The target is the bacterial protein Hepn.

Target sequence: MGTAKQTEEWFKQAEYDLGTAEAMFRSRRYIYTVFMCHLCLEKALKGLLSKRGHVPMKSHDLVFLLDRIGADIPEQHAEFLEMLNEVSVPTRYPDELDQMVAQYPRKRAAEILELCREVYTWLKNCL

Starting binder sequence: RRRRRSGWSAEDVEAVADYARYQVKFARRTGDDDDRRRLLAFLRSFQADLRDDPGGRPFAGEFERLLLELA

The predicted pose of the binder on its target:
Amino acid sequence: MGTAKQTEEWFKQAEYDLGTAEAMFRSRRYIYTVFMCHLCLEKALKGLLSKRGHVPMKSHDLVFLLDRIGADIPEQHAEFLEMLNEVSVPTRYPDELDQMVAQYPRKRAAEILELCREVYTWLKNCL
Amino acid sequence: RRRRRSGWSAEDVEAVADYARYQVKFARRTGDDDDRRRLLAFLRSFQADLRDDPGGRPFAGEFERLLLELA
Repeated sequence: MGTAKQTEEWFKQAEYDLGTAEAMFRSRRYIYTVFMCHLCLEKALKGLLSKRGHVPMKSHDLVFLLDRIGADIPEQHAEFLEMLNEVSVPTRYPDELDQMVAQYPRKRAAEILELCREVYTWLKNCL
Repeated sequence: RRRRRSGWSAEDVEAVADYARYQVKFARRTGDDDDRRRLLAFLRSFQADLRDDPGGRPFAGEFERLLLELA
């Protein structure tokens, strides 16, 4: 079955995203930290969909993916996914980058990274 | 320049470079257009950050090559 291998690949990719988020955080790239958290959870959700026999749509919408899974996720995790779903790809235009950087001070990025680990662990436990 | 506290450790820059190389290899294998476009957007943005940081600048050329491989 290709489903088990597909699930393993999605979670391997998610693990890489999480490790990169931690490297970005250590280098004080907080906006990239948050973006990598989004990628991590997107891939973990796709991995769960794959395990449950769904062919995941090509979506980057975390709430849509979560709804397709139908798991009884804690409300705090669902709220986190909703917030994270609004994060956009960092731009290199100076004015926009300064505004995006201001949205993610170290404390906020640290909280997001910690919540990402919690949700990721929860999703892995659903395997 | 707005980056006052920037500074990549060698370990962290290597981790991000390893990630980027792995992601490019995976994206080329699967051929998913949406994943490729998002990776391109990330690499372009990140390359600009690397060029503006002394610790990241030596890696900017490699990221340029990775962008060309995905284009």

All structures and binding outcomes here come from prediction, and none has been measured.

## Variant 1

F26->L/D49->E changes both binder helices. In helix 1, F26 rests against target E9 and Q13, while D49 in helix 2 forms a salt bridge with target R29. Predicted binding is weaker than for the starting design, which remains the running best. The variant cannot be placed reliably on the target, so the cost could come from either the lost ring or the longer acid.

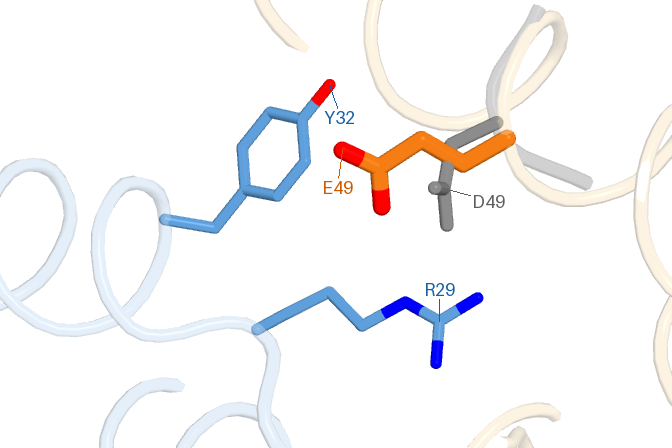
D49->E overlaid on the earlier pose near target R29 and Y32, with the old side chain gray, the new one orange and target residues blue. The close-ups each come from a single predicted structure, whose polar contacts are dashed; only those that persist from model to model count as bonds in the text.

## Variant 2

R3->M/F26->L replaces a binder N-terminal arginine that has no stable contact, along with the ring lying against target E9 and Q13. The pair is predicted to be deleterious and is dropped. Its pose is again uncertain. F26->L is common to both variants so far, which suggests, without proving, that leucine cannot replace the broad aromatic face.

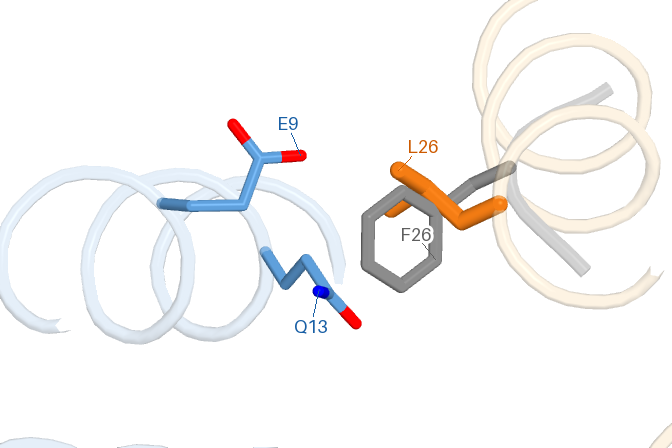
F26->L beside target E9 and Q13.

## Variant 3

V16->A/D34->E trims the helix 1 valine touching target M24 and lengthens a helix 2 aspartate that grazes target K58 and H60. Predicted affinity is lower, and neither substitution is kept. No dependable pose emerges, but alanine may be too short to maintain the hydrophobic contact with the methionine.

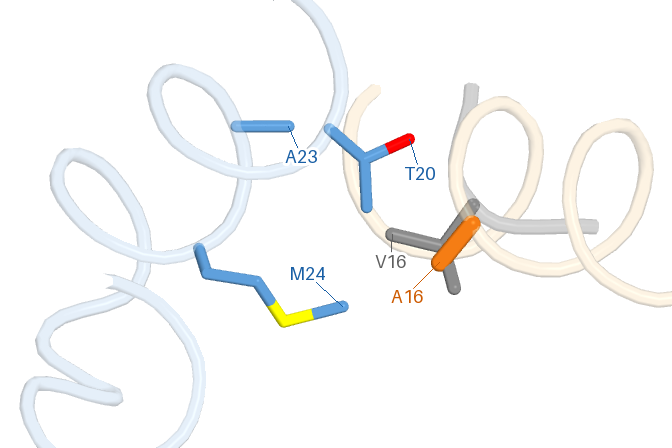
V16->A with target T20, A23 and M24.

## Variant 4

R5->E/R38->H reverses a binder loop charge near target R28 and replaces the helix 2 arginine that pairs with target E42 and hydrogen-bonds to target H60. Predicted binding is weaker, so the running best stands. The pose is unresolved. Histidine is shorter and mostly uncharged, and losing the salt bridge may outweigh any relief of repulsion in the loop.

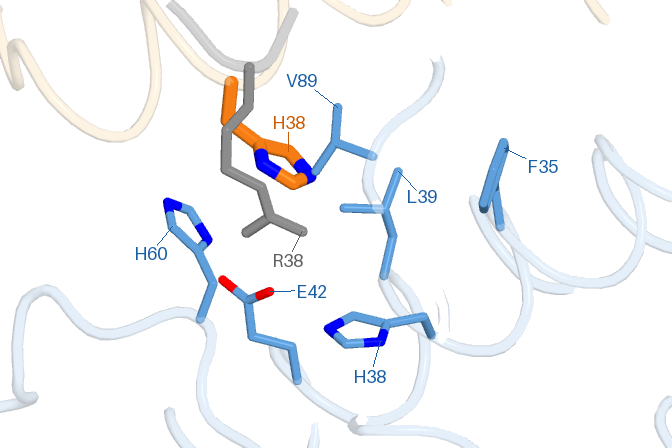
R38->H among target F35, E42, H60 and V89.

## Variant 5

F42->L shrinks a helix 2 residue that sits against target M24, F35 and M36. This single substitution is predicted to be strongly beneficial and gives a new running best. Leucine contacts target M36 and V89, binder D34 gains a hydrogen bond to target H60, and binder A41 meets target T91. A smaller hydrophobic side chain probably lets the helix settle more closely.

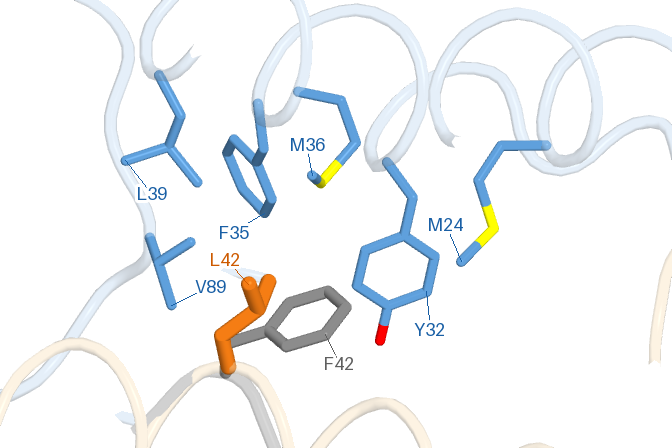
F42->L among target M24, F35, M36 and V89.

## Variant 6

D34->E extends the binder aspartate that now hydrogen-bonds to target H60. It is predicted to be neutral and is not adopted. Glutamate still touches the histidine without the hydrogen bond, so that bond seems to matter little. This also points toward V16->A as the liability in variant 3, although the background differs.

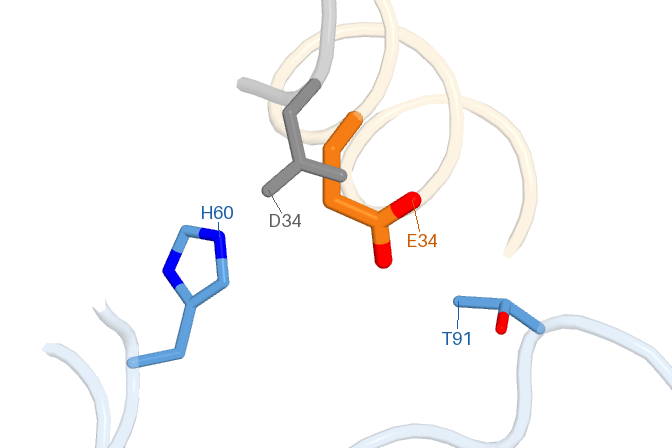
D34->E near target H60 and T91.

## Variant 7

D35->N/D49->E alters two helix 2 acids: D35 lies marginally against target K46 and H60, and D49 pairs with target R29. Predicted affinity is far lower, and the pair is discarded. N35 only brushes target K43, while E49 trades the salt bridge for a hydrogen bond to target Y32. Retaining the charge does not retain the pairing, a plausible source of the loss.

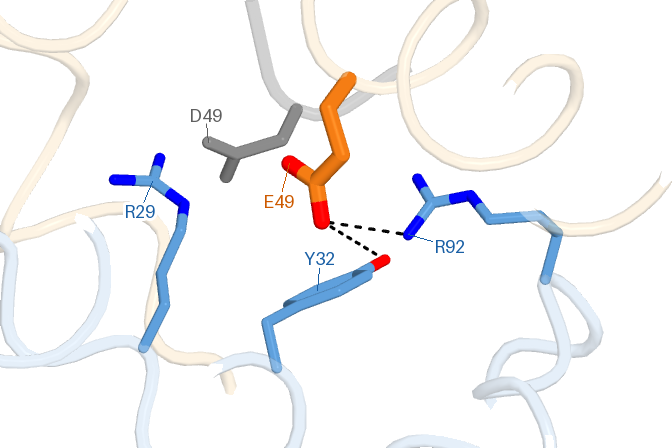
D49->E with target R29, Y32 and R92.

## Variant 8

V16->R/D32->E puts a charge in place of the binder valine against target M24 and lengthens a loop acid that skims target K58. Predicted binding is much weaker, leaving the running best unchanged. With no trustworthy pose, the explanation is tentative, but a long, charged arginine is a poor match for a small hydrophobic site.

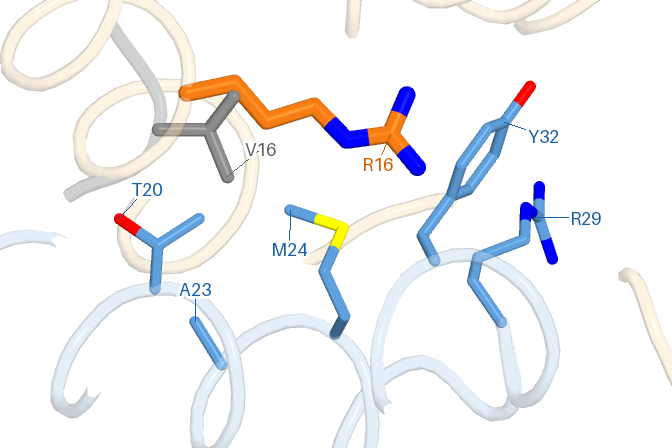
V16->R near target T20, A23, M24 and Y32.

## Variant 9

R38->G/D49->N removes the binder side chain engaging target E42 and H60 and neutralizes the partner of target R29. The combination is predicted to be deleterious and is set aside. G38 makes no lasting contact, and N49 hydrogen-bonds to target R29 and Y32. These neutral bonds apparently do not compensate for the lost charge pairs, and glycine may also loosen the helix.

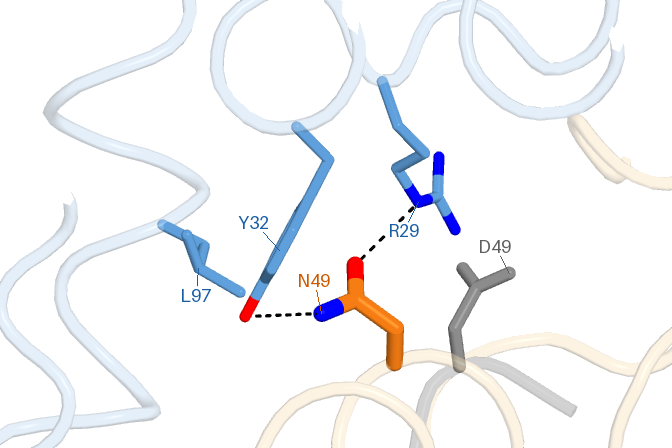
D49->N with target R29, Y32 and L97.

## Variant 10

D12->E/Q23->R changes helix 1, where D12 touches target A23 and forms a salt bridge with target R26, and Q23 hydrogen-bonds to target K43. Predicted affinity falls sharply, and neither substitution is carried forward. E12 lies against target S27 without the salt bridge, and binder W8 loses its contact with that serine. R23 brings a positive charge close to the lysine, so both substitutions could contribute.

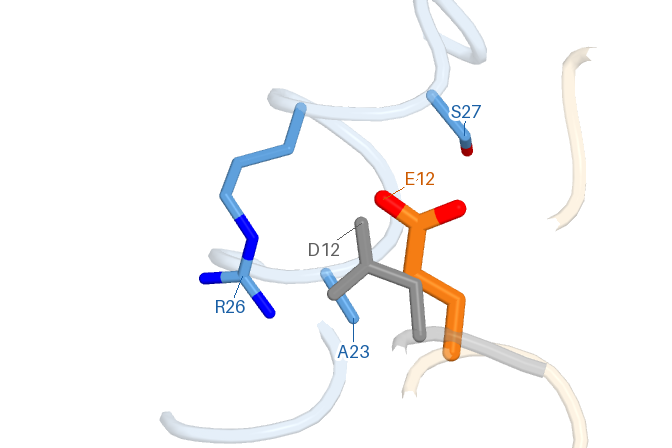
D12->E beside target A23, R26 and S27.

## Variant 11

D12->E/F26->I lengthens the binder's partner for target R26 and replaces the ring against target E9 and Q13. The variant is predicted to be strongly deleterious and is dropped. E12 again makes no salt bridge, and I26 reaches only target Q13. Binder W8, V16 and D53 also lose contacts, suggesting that the disturbance spreads beyond the substituted sites.

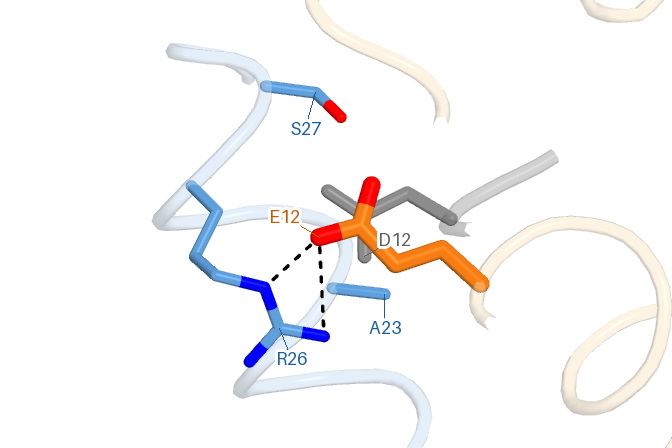
D12->E with target A23, R26 and S27.

## Variant 12

Y19->N/F46->M replaces two binder aromatics. Y19 in helix 1 touches target Y16, D17, T20 and M36 and hydrogen-bonds to D17, while F46 in helix 2 rests on target M24 and Y32. Predicted binding is stronger, and this becomes the running best. N19 hydrogen-bonds to target D17, T20 and the Y16 backbone. M46 keeps the phenylalanine's partners, and binder L42 shifts from target M36 to F35. The compact amide may suit this polar patch, though the flexible methionine could also contribute.

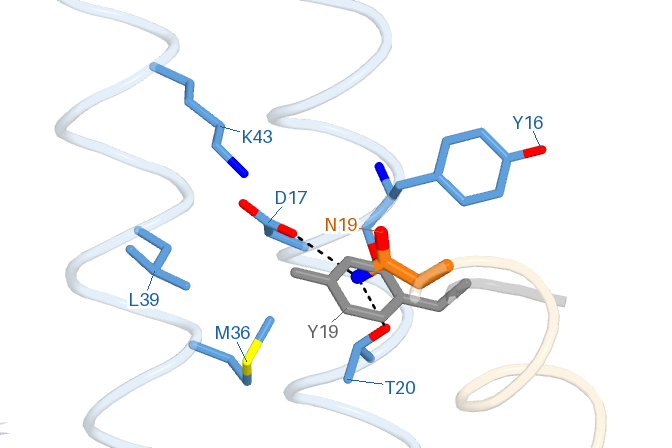
Y19->N among target Y16, D17, T20 and M36.

## Variant 13

R4->Q/W8->D changes the binder's N-terminal loop, where R4 has no regular partner and W8 lies across target M24, S27 and R29. Predicted affinity is much lower, so the running best is retained. Neither new residue holds a contact, even with target arginines near D8. Losing the large tryptophan surface is the likelier cause.

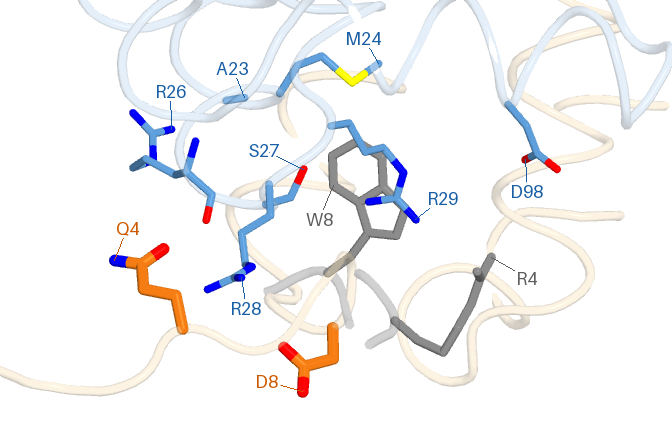
W8->D and R4->Q, with target residues including M24, S27, R29 and D98.

## Variant 14

R1->S replaces the binder's first residue, which has no persistent target contact. The substitution is predicted to be neutral and is not kept. Serine finds no partner either, as might be expected at a loose chain end.

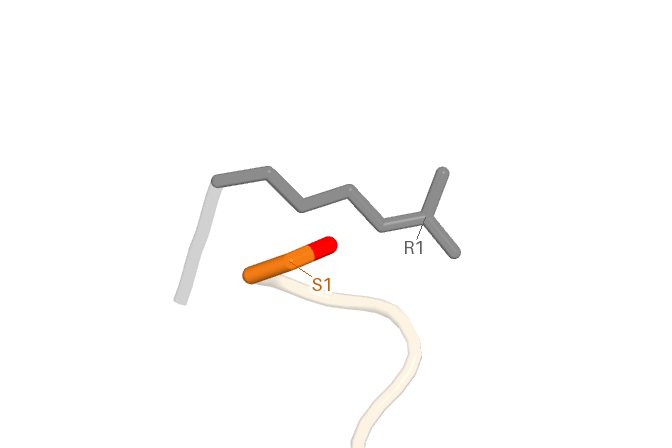
R1->S, with no target residue close enough to draw.

## Variant 15

R4->D/Q23->M reverses the charge of an unengaged binder loop residue and replaces the glutamine that hydrogen-bonds to target K43. The pair is predicted to be beneficial and becomes the running best. The new side chains make only glancing contacts, D4 with target R29 and M23 with target D17 and K43, which do not explain the gain. Elsewhere, binder R3 pairs with target D98, binder S6 hydrogen-bonds to the target S27 backbone, and binder F26 reaches target W10. The benefit may therefore be indirect, and neither substitution can be credited alone.

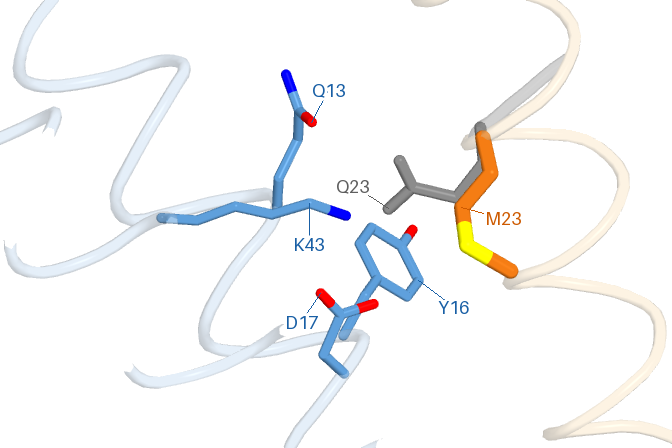
Q23->M near target Q13, Y16, D17 and K43.

## Variant 16

D12->S/N19->Y removes the binder acid paired with target R26 and restores tyrosine where asparagine hydrogen-bonds to target Y16, D17 and T20. Predicted binding is far weaker, and both substitutions are rejected. S12 hydrogen-bonds to target S27 and the A23 backbone but cannot form the salt bridge. Y19 regains its original contacts, while the pairs from binder R3 to target D98 and binder R29 to target E9 disappear. The result fits a preference for both D12 and N19 without separating them.

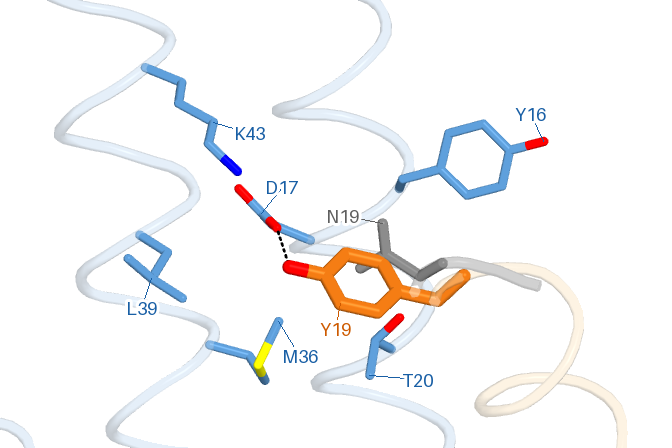
N19->Y among target Y16, D17, T20 and M36.

## Variant 17

W8->D/V16->Q makes polar two binder residues that touch target M24, with W8 also covering target S27 and R29. This is predicted to be strongly deleterious, and the running best holds. No reliable pose is found. Stripping hydrophobic cover from the methionine is a likely reason, consistent with the other variants at both positions.

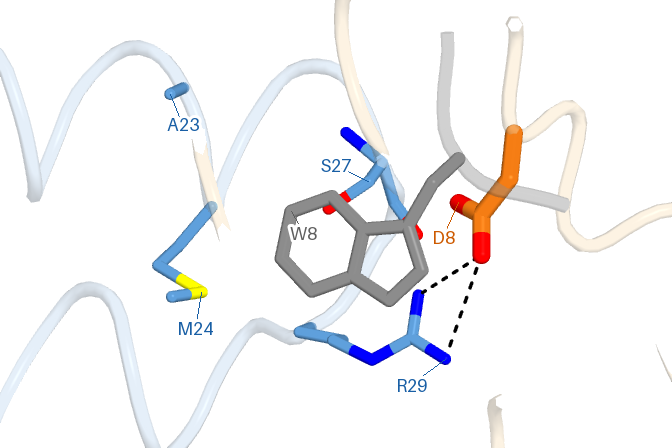
W8->D near target A23, M24, S27 and R29.

## What the predictions favor

The best design is variant 15, carrying R4->D/Y19->N/Q23->M/F42->L/F46->M. Its predicted binding is much stronger than that of the starting design, and its interface is modelled with confidence.

Final binder sequence: RRRDRSGWSAEDVEAVADNARYMVKFARRTGDDDDRRRLLALLRSMQADLRDDPGGRPFAGEFERLLLELA

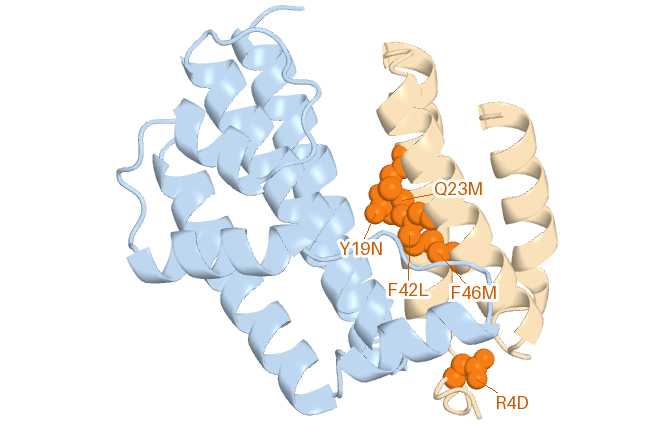
The final complex, with the target pale blue, the binder pale orange and side chains that differ from the start as orange spheres.

The predictions favor hydrophobic cover over target M24 and its neighbors, supplied by binder W8, V16 and M46. At binder position 42, beside target F35, leucine is preferred to phenylalanine, the only gain traced to a single substitution. Along helix 1, the favored design has a small hydrogen-bonding amide at 19, facing target Y16, D17 and T20, and an aromatic ring at 26, against target E9, W10 and Q13. Binder Y22 and S45 also make extensive contacts, around target Q13 and Y32 respectively, but are untested.

Salt bridges surround this core: binder D12 with target R26, binder R38 with target E42, binder R29 with target E9, and binder D49 and D53 with target R29. Length appears to matter as well as charge, since glutamate at 12 or 49 loses the pairing wherever a pose is resolved. Binder positions 1 and 34 tolerate the substitutions tried singly.

Although most of the evidence comes from paired substitutions, the predictions argue against polar residues at binder positions 8 and 16, alanine at 16, aliphatic replacements at 26, a positive charge at 23 beside target K43, and disturbing the salt bridges at 12, 38 and 49.